The starting design is an 88-residue helical minibinder that sits against a largely helical face of its target, a PIN domain-containing protein from Candidatus Pacearchaeota. Nothing here has been made or tested in a lab: all structures and binding effects are predictions.

Target sequence: MLILPDTNFLIYLVKQKLFYQLDLFSPNYKFIVLDKIEEELEKLAVKNDNAKVVLSVLDTMKKDKIISIVKVEGKADNAIIKTAEKHKTENFAVATLDKELINRLKKIHVKIIIIRARKKLEYF

Starting binder: NRDERLLATLRRHALAQLLLALLDGEEVTEEDVREEMKELFQFLIKNNPSYREYREDPEAYRRILRRIDPSVKRLYEEIERIAERIRQ

A model of the two together, with the target as the first chain:
Amino acid sequence: MLILPDTNFLIYLVKQKLFYQLDLFSPNYKFIVLDKIEEELEKLAVKNDNAKVVLSVLDTMKKDKIISIVKVEGKADNAIIKTAEKHKTENFAVATLDKELINRLKKIHVKIIIIRARKKLEYF
Amino acid sequence: NRDERLLATLRRHALAQLLLALLDGEEVTEEDVREEMKELFQFLIKNNPSYREYREDPEAYRRILRRIDPSVKRLYEEIERIAERIRQ
Repeated sequence: MLILPDTNFLIYLVKQKLFYQLDLFSPNYKFIVLDKIEEELEKLAVKNDNAKVVLSVLDTMKKDKIISIVKVEGKADNAIIKTAEKHKTENFAVATLDKELINRLKKIHVKIIIIRARKKLEYF
Repeated sequence: NRDERLLATLRRHALAQLLLALLDGEEVTEEDVREEMKELFQFLIKNNPSYREYREDPEAYRRILRRIDPSVKRLYEEIERIAERIRQ
């Protein structure tokens, strides 16, 4: 499964110690991370330890070749929608907690991974 | 290459958990790395049907354990290196 996580989803995974649940959900997952999301994490990492840990985890995933960094133009949410449209016929999901983004993804029939009750990854 | 995917998962989990602990001011040792990897391994084979063979076949189980031990020192050193870089 290809998973496109947004910034807040990644930070929440680390903060709540839920990263292992990705393997329960999809044991062969790979990430697609937009360059703008990596940049946002780098800015947050100046003062946010959870963001620092996220970046370190992404680095290990780069070494394991289970992550692709995709260069995109424009605002992050629009780029997520555009990227999701390219992959929606594949085994693909967007991982997000953003209600506005969830509503937009529903309109284009993209699978969505959420965190329910602050402890469980689920499809929306 | 199923063993390698499982081992990579164990390493990523241990890195994330123990790096965060270290940044919070806790002490982290090689034994903590070993225990974190072993605990997740036992949790996954109990709770994930995709890994059931490791629970049911003692040789498959022991094969993973033999691979955890050599990776512990390297992963511990990586965690320490990352923490040192962050503190700069």

Binder helix 1 runs across the site. Its R5 and T9 hydrogen-bond to target N28 and D23, and its R12 forms a salt bridge with target D64. Further along, its leucines rest against target D49, V53 and S56. From helix 2, binder L40, F43 and L44 cover target Y20 and L24, and binder N48 in the following loop reaches the backbone of target D23. Helix 4 pairs binder E78 with target K63 and sets binder I86 against target K52. Each mutant carries one binder edit and is compared with the parent sequence, meaning the best design up to that point.

The first edit, A to R at position 8, leaves predicted binding about the same. The alanine in helix 1 only grazes target D64, while the arginine lies against it, and binder R12 picks up target V57. The added contact brings no clear benefit, so the alanine stays.

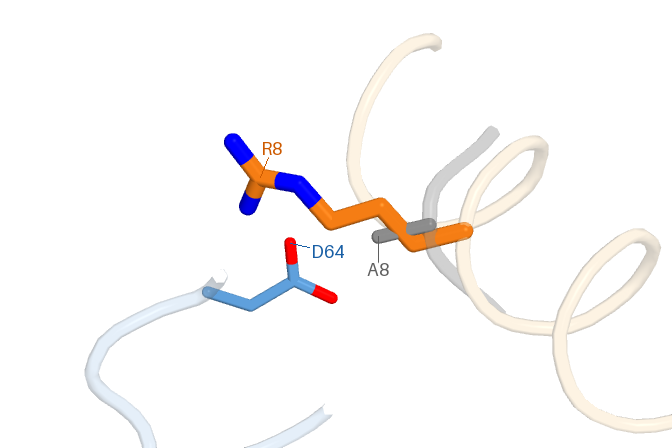
A to R at position 8 beside target D64, with the old side chain gray, the new one orange and target residues blue. The close-ups each come from a single predicted structure, whose polar contacts are dashed; a bond that most other predictions lack is treated as absent in the text.

I to L at position 86 gives a predicted gain. Both side chains lean on target K52 from the end of helix 4, but the mutant adds a backbone hydrogen bond to that lysine, and binder L20 now reaches target D49. Leucine branches farther from the backbone, which may let the helix end settle more comfortably. This mutant becomes the parent sequence.

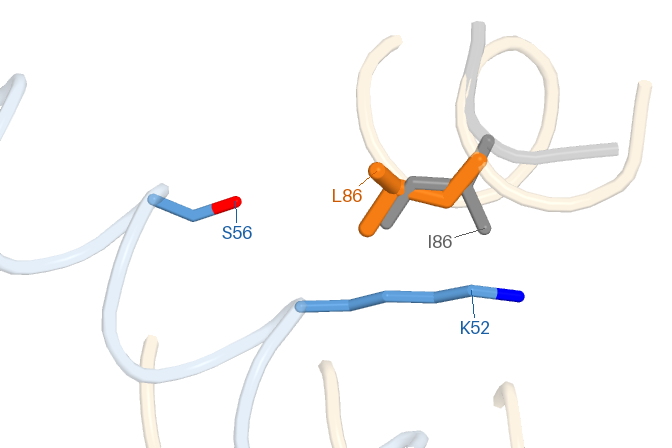
I to L at position 86, with target K52 and S56.

With L to F at position 40, predicted affinity decreases sharply. The leucine in helix 2 rests on target Y20, and the phenylalanine extends to target D23 as well. Binder T9 loses its hydrogen bond to that aspartate, and binder L20 shifts from target D49 to V14. The ring probably crowds a polar contact that the leucine leaves room for.

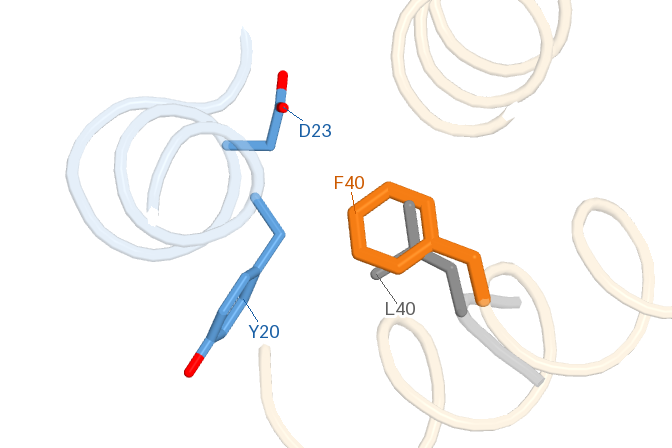
L to F at position 40, with target Y20 and D23.

Changing L to K at position 23 causes a large predicted loss. The leucine in helix 1 lies across target D49 and K52. The lysine forms a salt bridge with D49 but lets go of K52, while binder R12 loses target M61 and binder L20 trades target D49 for V14. It seems that one ion pair cannot replace the leucine's fit, especially with the target's own lysine nearby. I keep in mind, too, that a charged side chain pays a price for shedding water at an interface.

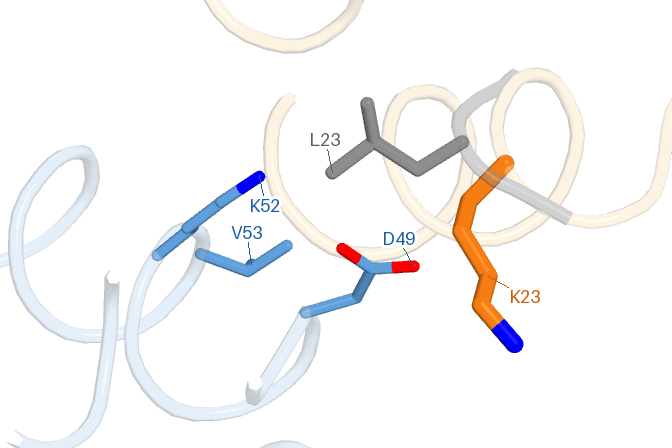
L to K at position 23, with target D49, K52 and V53.

The mutant with R to A at position 5 scores below the parent sequence. Near the start of helix 1, the arginine both hydrogen-bonds to and lies against N28 in a target loop. Alanine has no polar side chain and hardly reaches that far, which likely accounts for the loss.

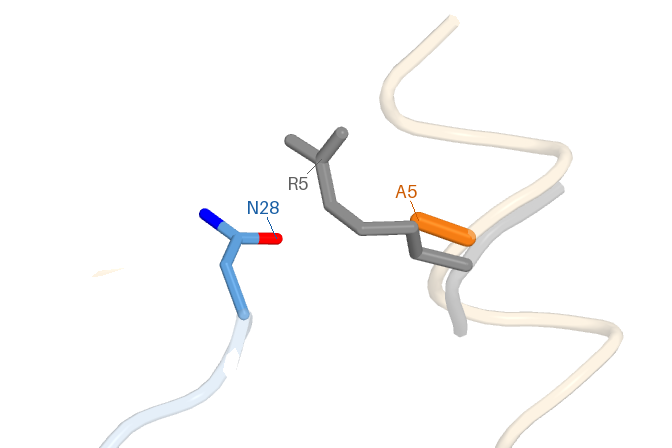
R to A at position 5, with target N28.

F to Y at position 43 makes no real difference to predicted affinity. The phenylalanine in helix 2 touches target Y20 and L24, whereas the tyrosine keeps only Y20, and its hydroxyl finds no hydrogen-bond partner on the target. The parent sequence is unchanged.

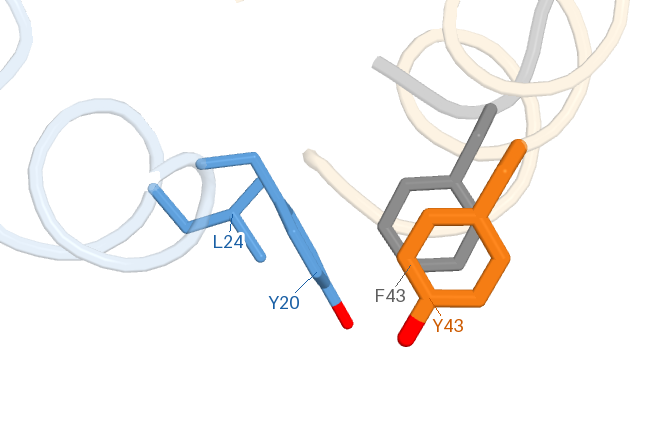
F to Y at position 43, with target Y20 and L24.

For A to V at position 8, predicted binding is weaker. The alanine's faint contact with target D64 gives way to no consistent contact at all. Binder T9 and L44 pick up target Y20, while binder L86 loses its backbone hydrogen bond to target K52. Valine branches at the beta carbon and suits a helix less well than alanine or arginine, so it may disturb how helix 1 sits.

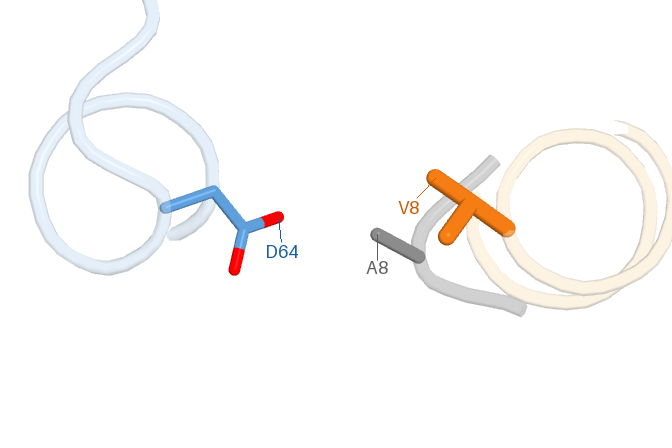
A to V at position 8, with target D64.

R to E at position 12 scores far below the parent sequence. The arginine lies over target V57 and M61 and ends in a salt bridge with target D64. Glutamate keeps only M61 and puts a negative charge beside the aspartate. Binder R11 takes up a salt bridge with D64, and binder R5 reaches target Y29 and I66, but these do not compensate. Turning attraction into repulsion is the likely cause, along with the lost cover over the valine.

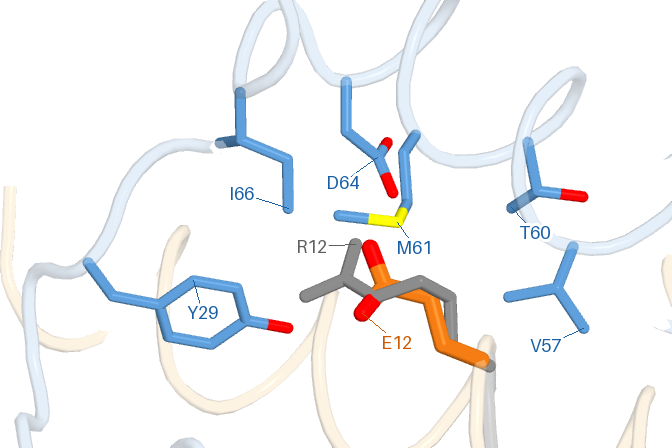
R to E at position 12, with target Y29, V57, T60, M61, D64 and I66.

When the edit is F to I at position 43, predicted affinity increases. The ring lay against target Y20 and L24, while the isoleucine only brushes Y20, and binder L86 loses its backbone hydrogen bond to target K52. The contacts do not explain this gain, though they do suggest that an aromatic ring is dispensable here. The isoleucine joins L86 in the parent sequence.

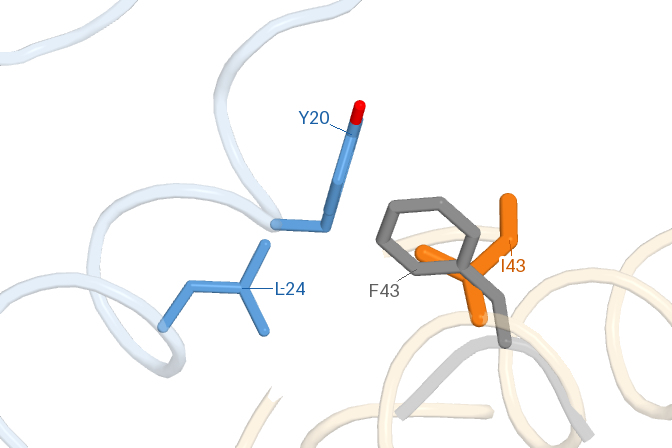
F to I at position 43, with target Y20 and L24.

L to A at position 19 makes predicted binding much weaker. Both residues touch target V53 from helix 1, so the partner is the same. A methyl group covers far less of a valine than a leucine does, however, and the edit probably leaves a gap in the hydrophobic part of the interface.

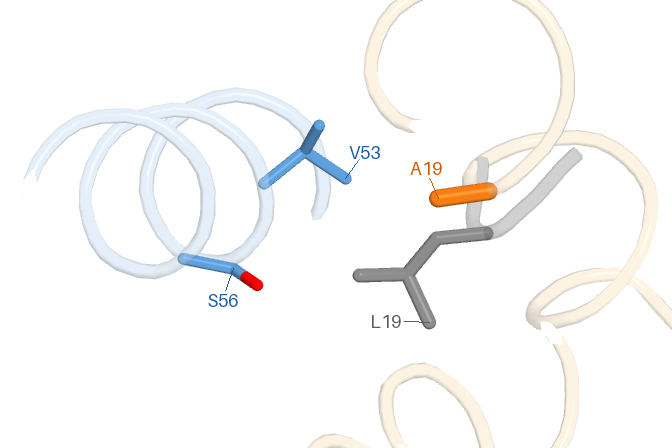
L to A at position 19, with target V53 and S56.

Putting in the edit E to P at position 78 brings a steep predicted loss. In the current parent sequence the glutamate makes only glancing contact with target K63, and the proline has no lasting target contact. So small a change hardly explains the result. More likely, proline disrupts helix 4, since it lacks the backbone NH that a helix needs for hydrogen bonding.

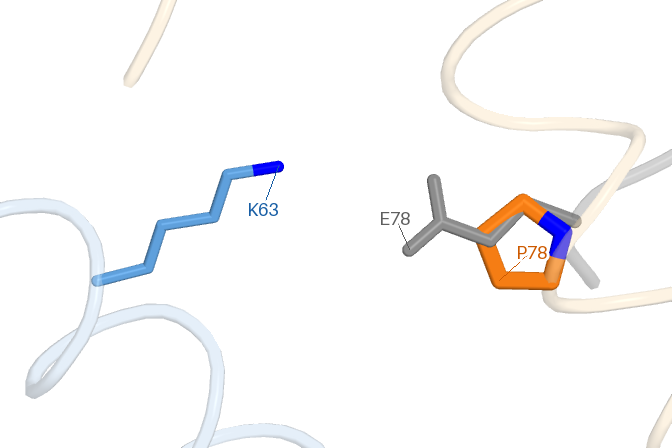
E to P at position 78, with target K63.

Next, L to F at position 44 scores well below the parent sequence, a large loss in predicted binding. The leucine in helix 2 sits on target L24, and the phenylalanine spreads over target Y20 and D23 too. That aspartate changes partners, leaving binder T9 for binder R12 and H13, and H13 also meets target F19. Farther away, binder L86 comes off target K52, and binder D24 moves away from the like-charged target D49. Changes this widespread suggest that the whole binder shifts.

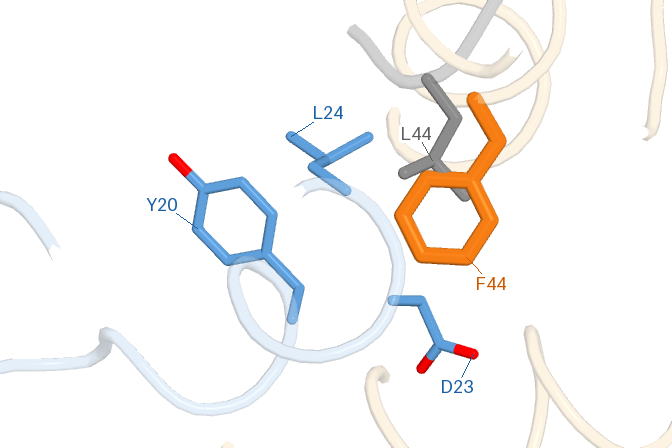
L to F at position 44, with target Y20, D23 and L24.

L to I at position 44 also decreases predicted affinity by a wide margin. Isoleucine scarcely reaches target L24, which binder N47 now touches. Again binder H13 meets target F19 and takes over the hydrogen bond to target D23 from binder T9, and binder L86 leaves target K52. A larger residue and a same-sized isomer produce similar rearrangements, so the position appears to depend on leucine's particular shape.

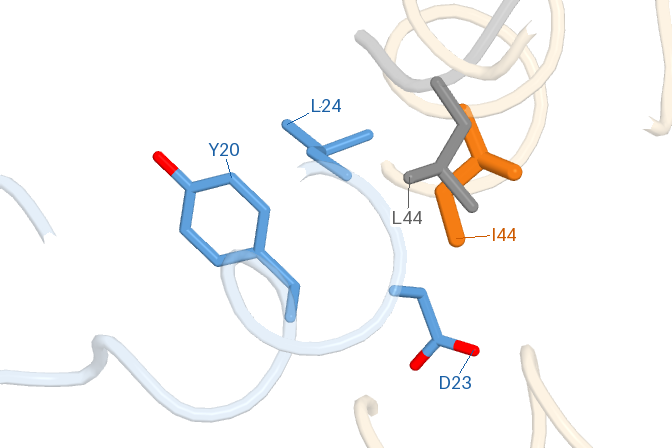
L to I at position 44, with target Y20, D23 and L24.

With N to Q at position 48, predicted binding is stronger. From the loop after helix 2, the asparagine hydrogen-bonds to the backbone of target D23 and touches target L24. Glutamine, one methylene longer, bonds to the backbone of L24 instead and lies against target P27. Binder Y51 also reaches P27, and binder L44 gains target D23. The extra length plausibly extends the interface onto the target loop while keeping a backbone hydrogen bond. Q48 is carried forward alongside I43 and L86.

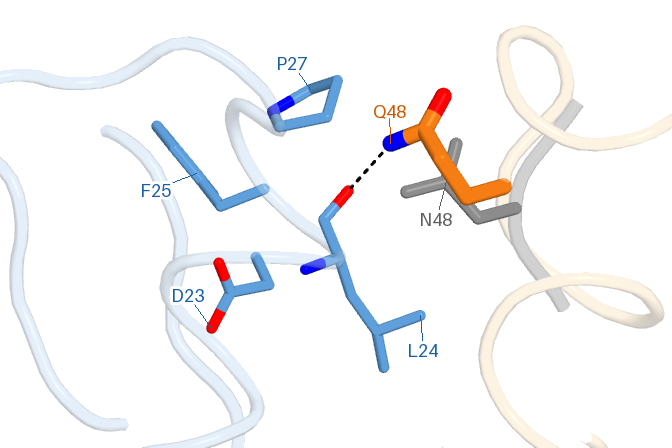
N to Q at position 48, with target D23, L24, F25 and P27.

Tried on this parent sequence, A to R at position 8 scores about level. Where alanine just skims target D64, the arginine this time forms a salt bridge with it. Binder R12 already pairs with that aspartate, so a further positive charge may have little to add. The alanine is retained.

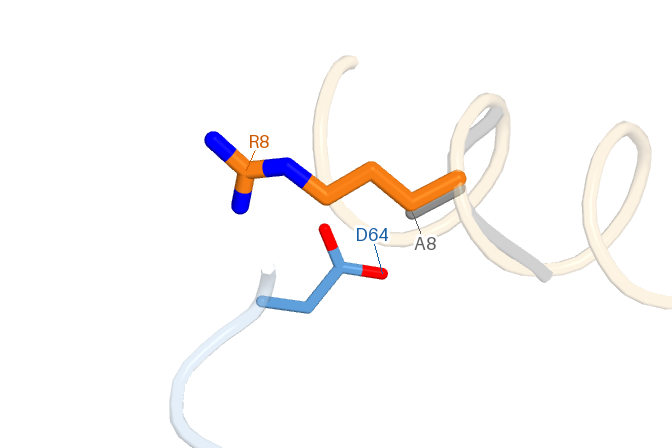
A to R at position 8 in the updated parent sequence, with target D64.

L to F at position 15 yields neither a predicted gain nor a loss. The leucine in helix 1 contacts target S56, and the phenylalanine adds target V57 and T60. There seems to be room for a ring on this stretch of target helix, but the broader contact earns nothing, and the leucine stays.

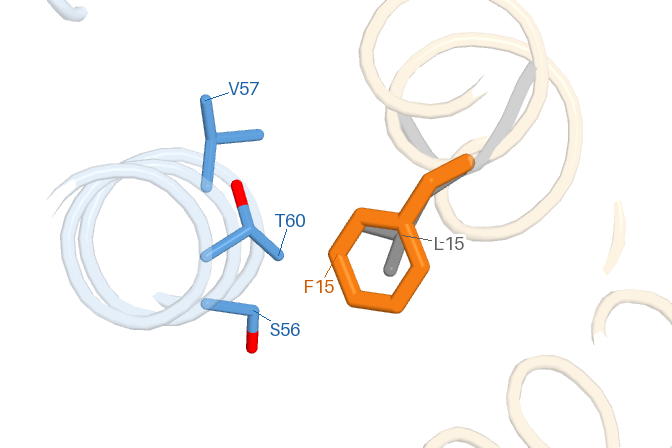
L to F at position 15, with target S56, V57 and T60.

After R to H at position 5, predicted affinity is essentially unchanged. The arginine's hydrogen bond to target N28 is replaced by one from histidine to the backbone of target P27, and binder T9 loses its bond to target D23. Taken with the alanine result, this suggests that the position needs a polar link to the loop, with some freedom in the partner. R5 is kept.

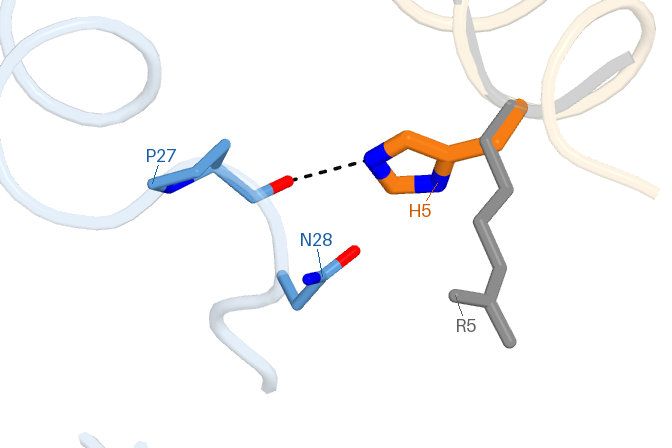
R to H at position 5, with target P27 and N28.

L to D at position 15 leads to a large predicted loss. The leucine rests on target S56, but the mutant cannot be placed reliably on the target, so its contacts are unknown. Since leucine and phenylalanine are both accepted, a reasonable inference is that a short, charged side chain is costly in a spot suited to nonpolar cover.

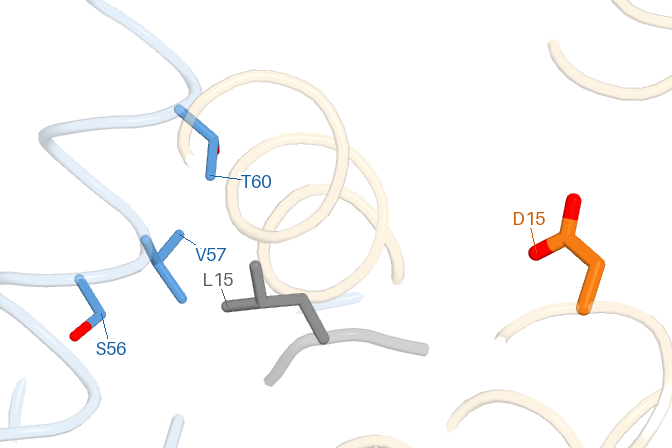
L to D at position 15, with the mutant laid onto the parent sequence's pose and target S56, V57 and T60 drawn.

The best design overall combines I to L at position 86, F to I at position 43 and N to Q at position 48. Its predicted binding is much stronger than the starting design's, and its interface is modelled with confidence. In this complex, binder I43 rests against target L24.

Final binder: NRDERLLATLRRHALAQLLLALLDGEEVTEEDVREEMKELFQILIKNQPSYREYREDPEAYRRILRRIDPSVKRLYEEIERIAERLRQ

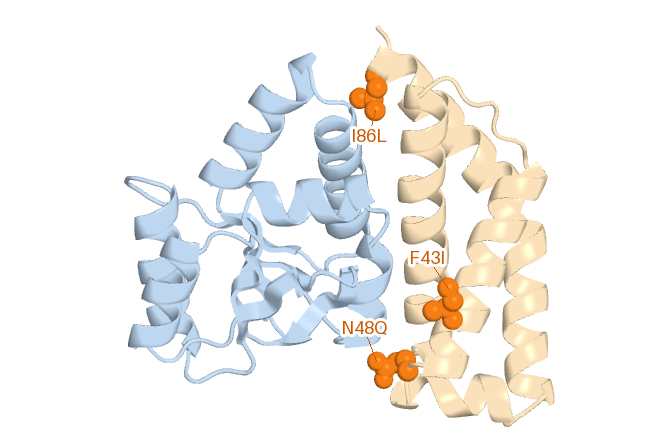
The whole final complex, with the target pale blue, the binder pale orange and the side chains that differ from the start as orange spheres.

For this target, the predictions favor well-fitted aliphatic side chains with a few polar anchors around them. On binder helix 1, that means leucine at 19 against target V53, leucine at 23 by target D49, and leucine or phenylalanine at 15 over target S56. Against target Y20 and L24, they favor leucine at binder positions 40 and 44 and isoleucine at 43, and against target K52, leucine at binder position 86. The preferred anchors are arginine at binder position 12 for target D64, glutamine at 48 for the backbone of target L24, and arginine or histidine at 5 for the target loop at P27 and N28.

The predictions disfavor phenylalanine at binder positions 40 and 44, beta-branched residues at 8 and 44, alanine at 5 and 19, lysine at 23, acidic residues at 12 and 15, and proline at 78 in helix 4. Extra contacts or a new salt bridge do not by themselves bring a predicted gain here. The edits that do are modest changes in side-chain shape and reach.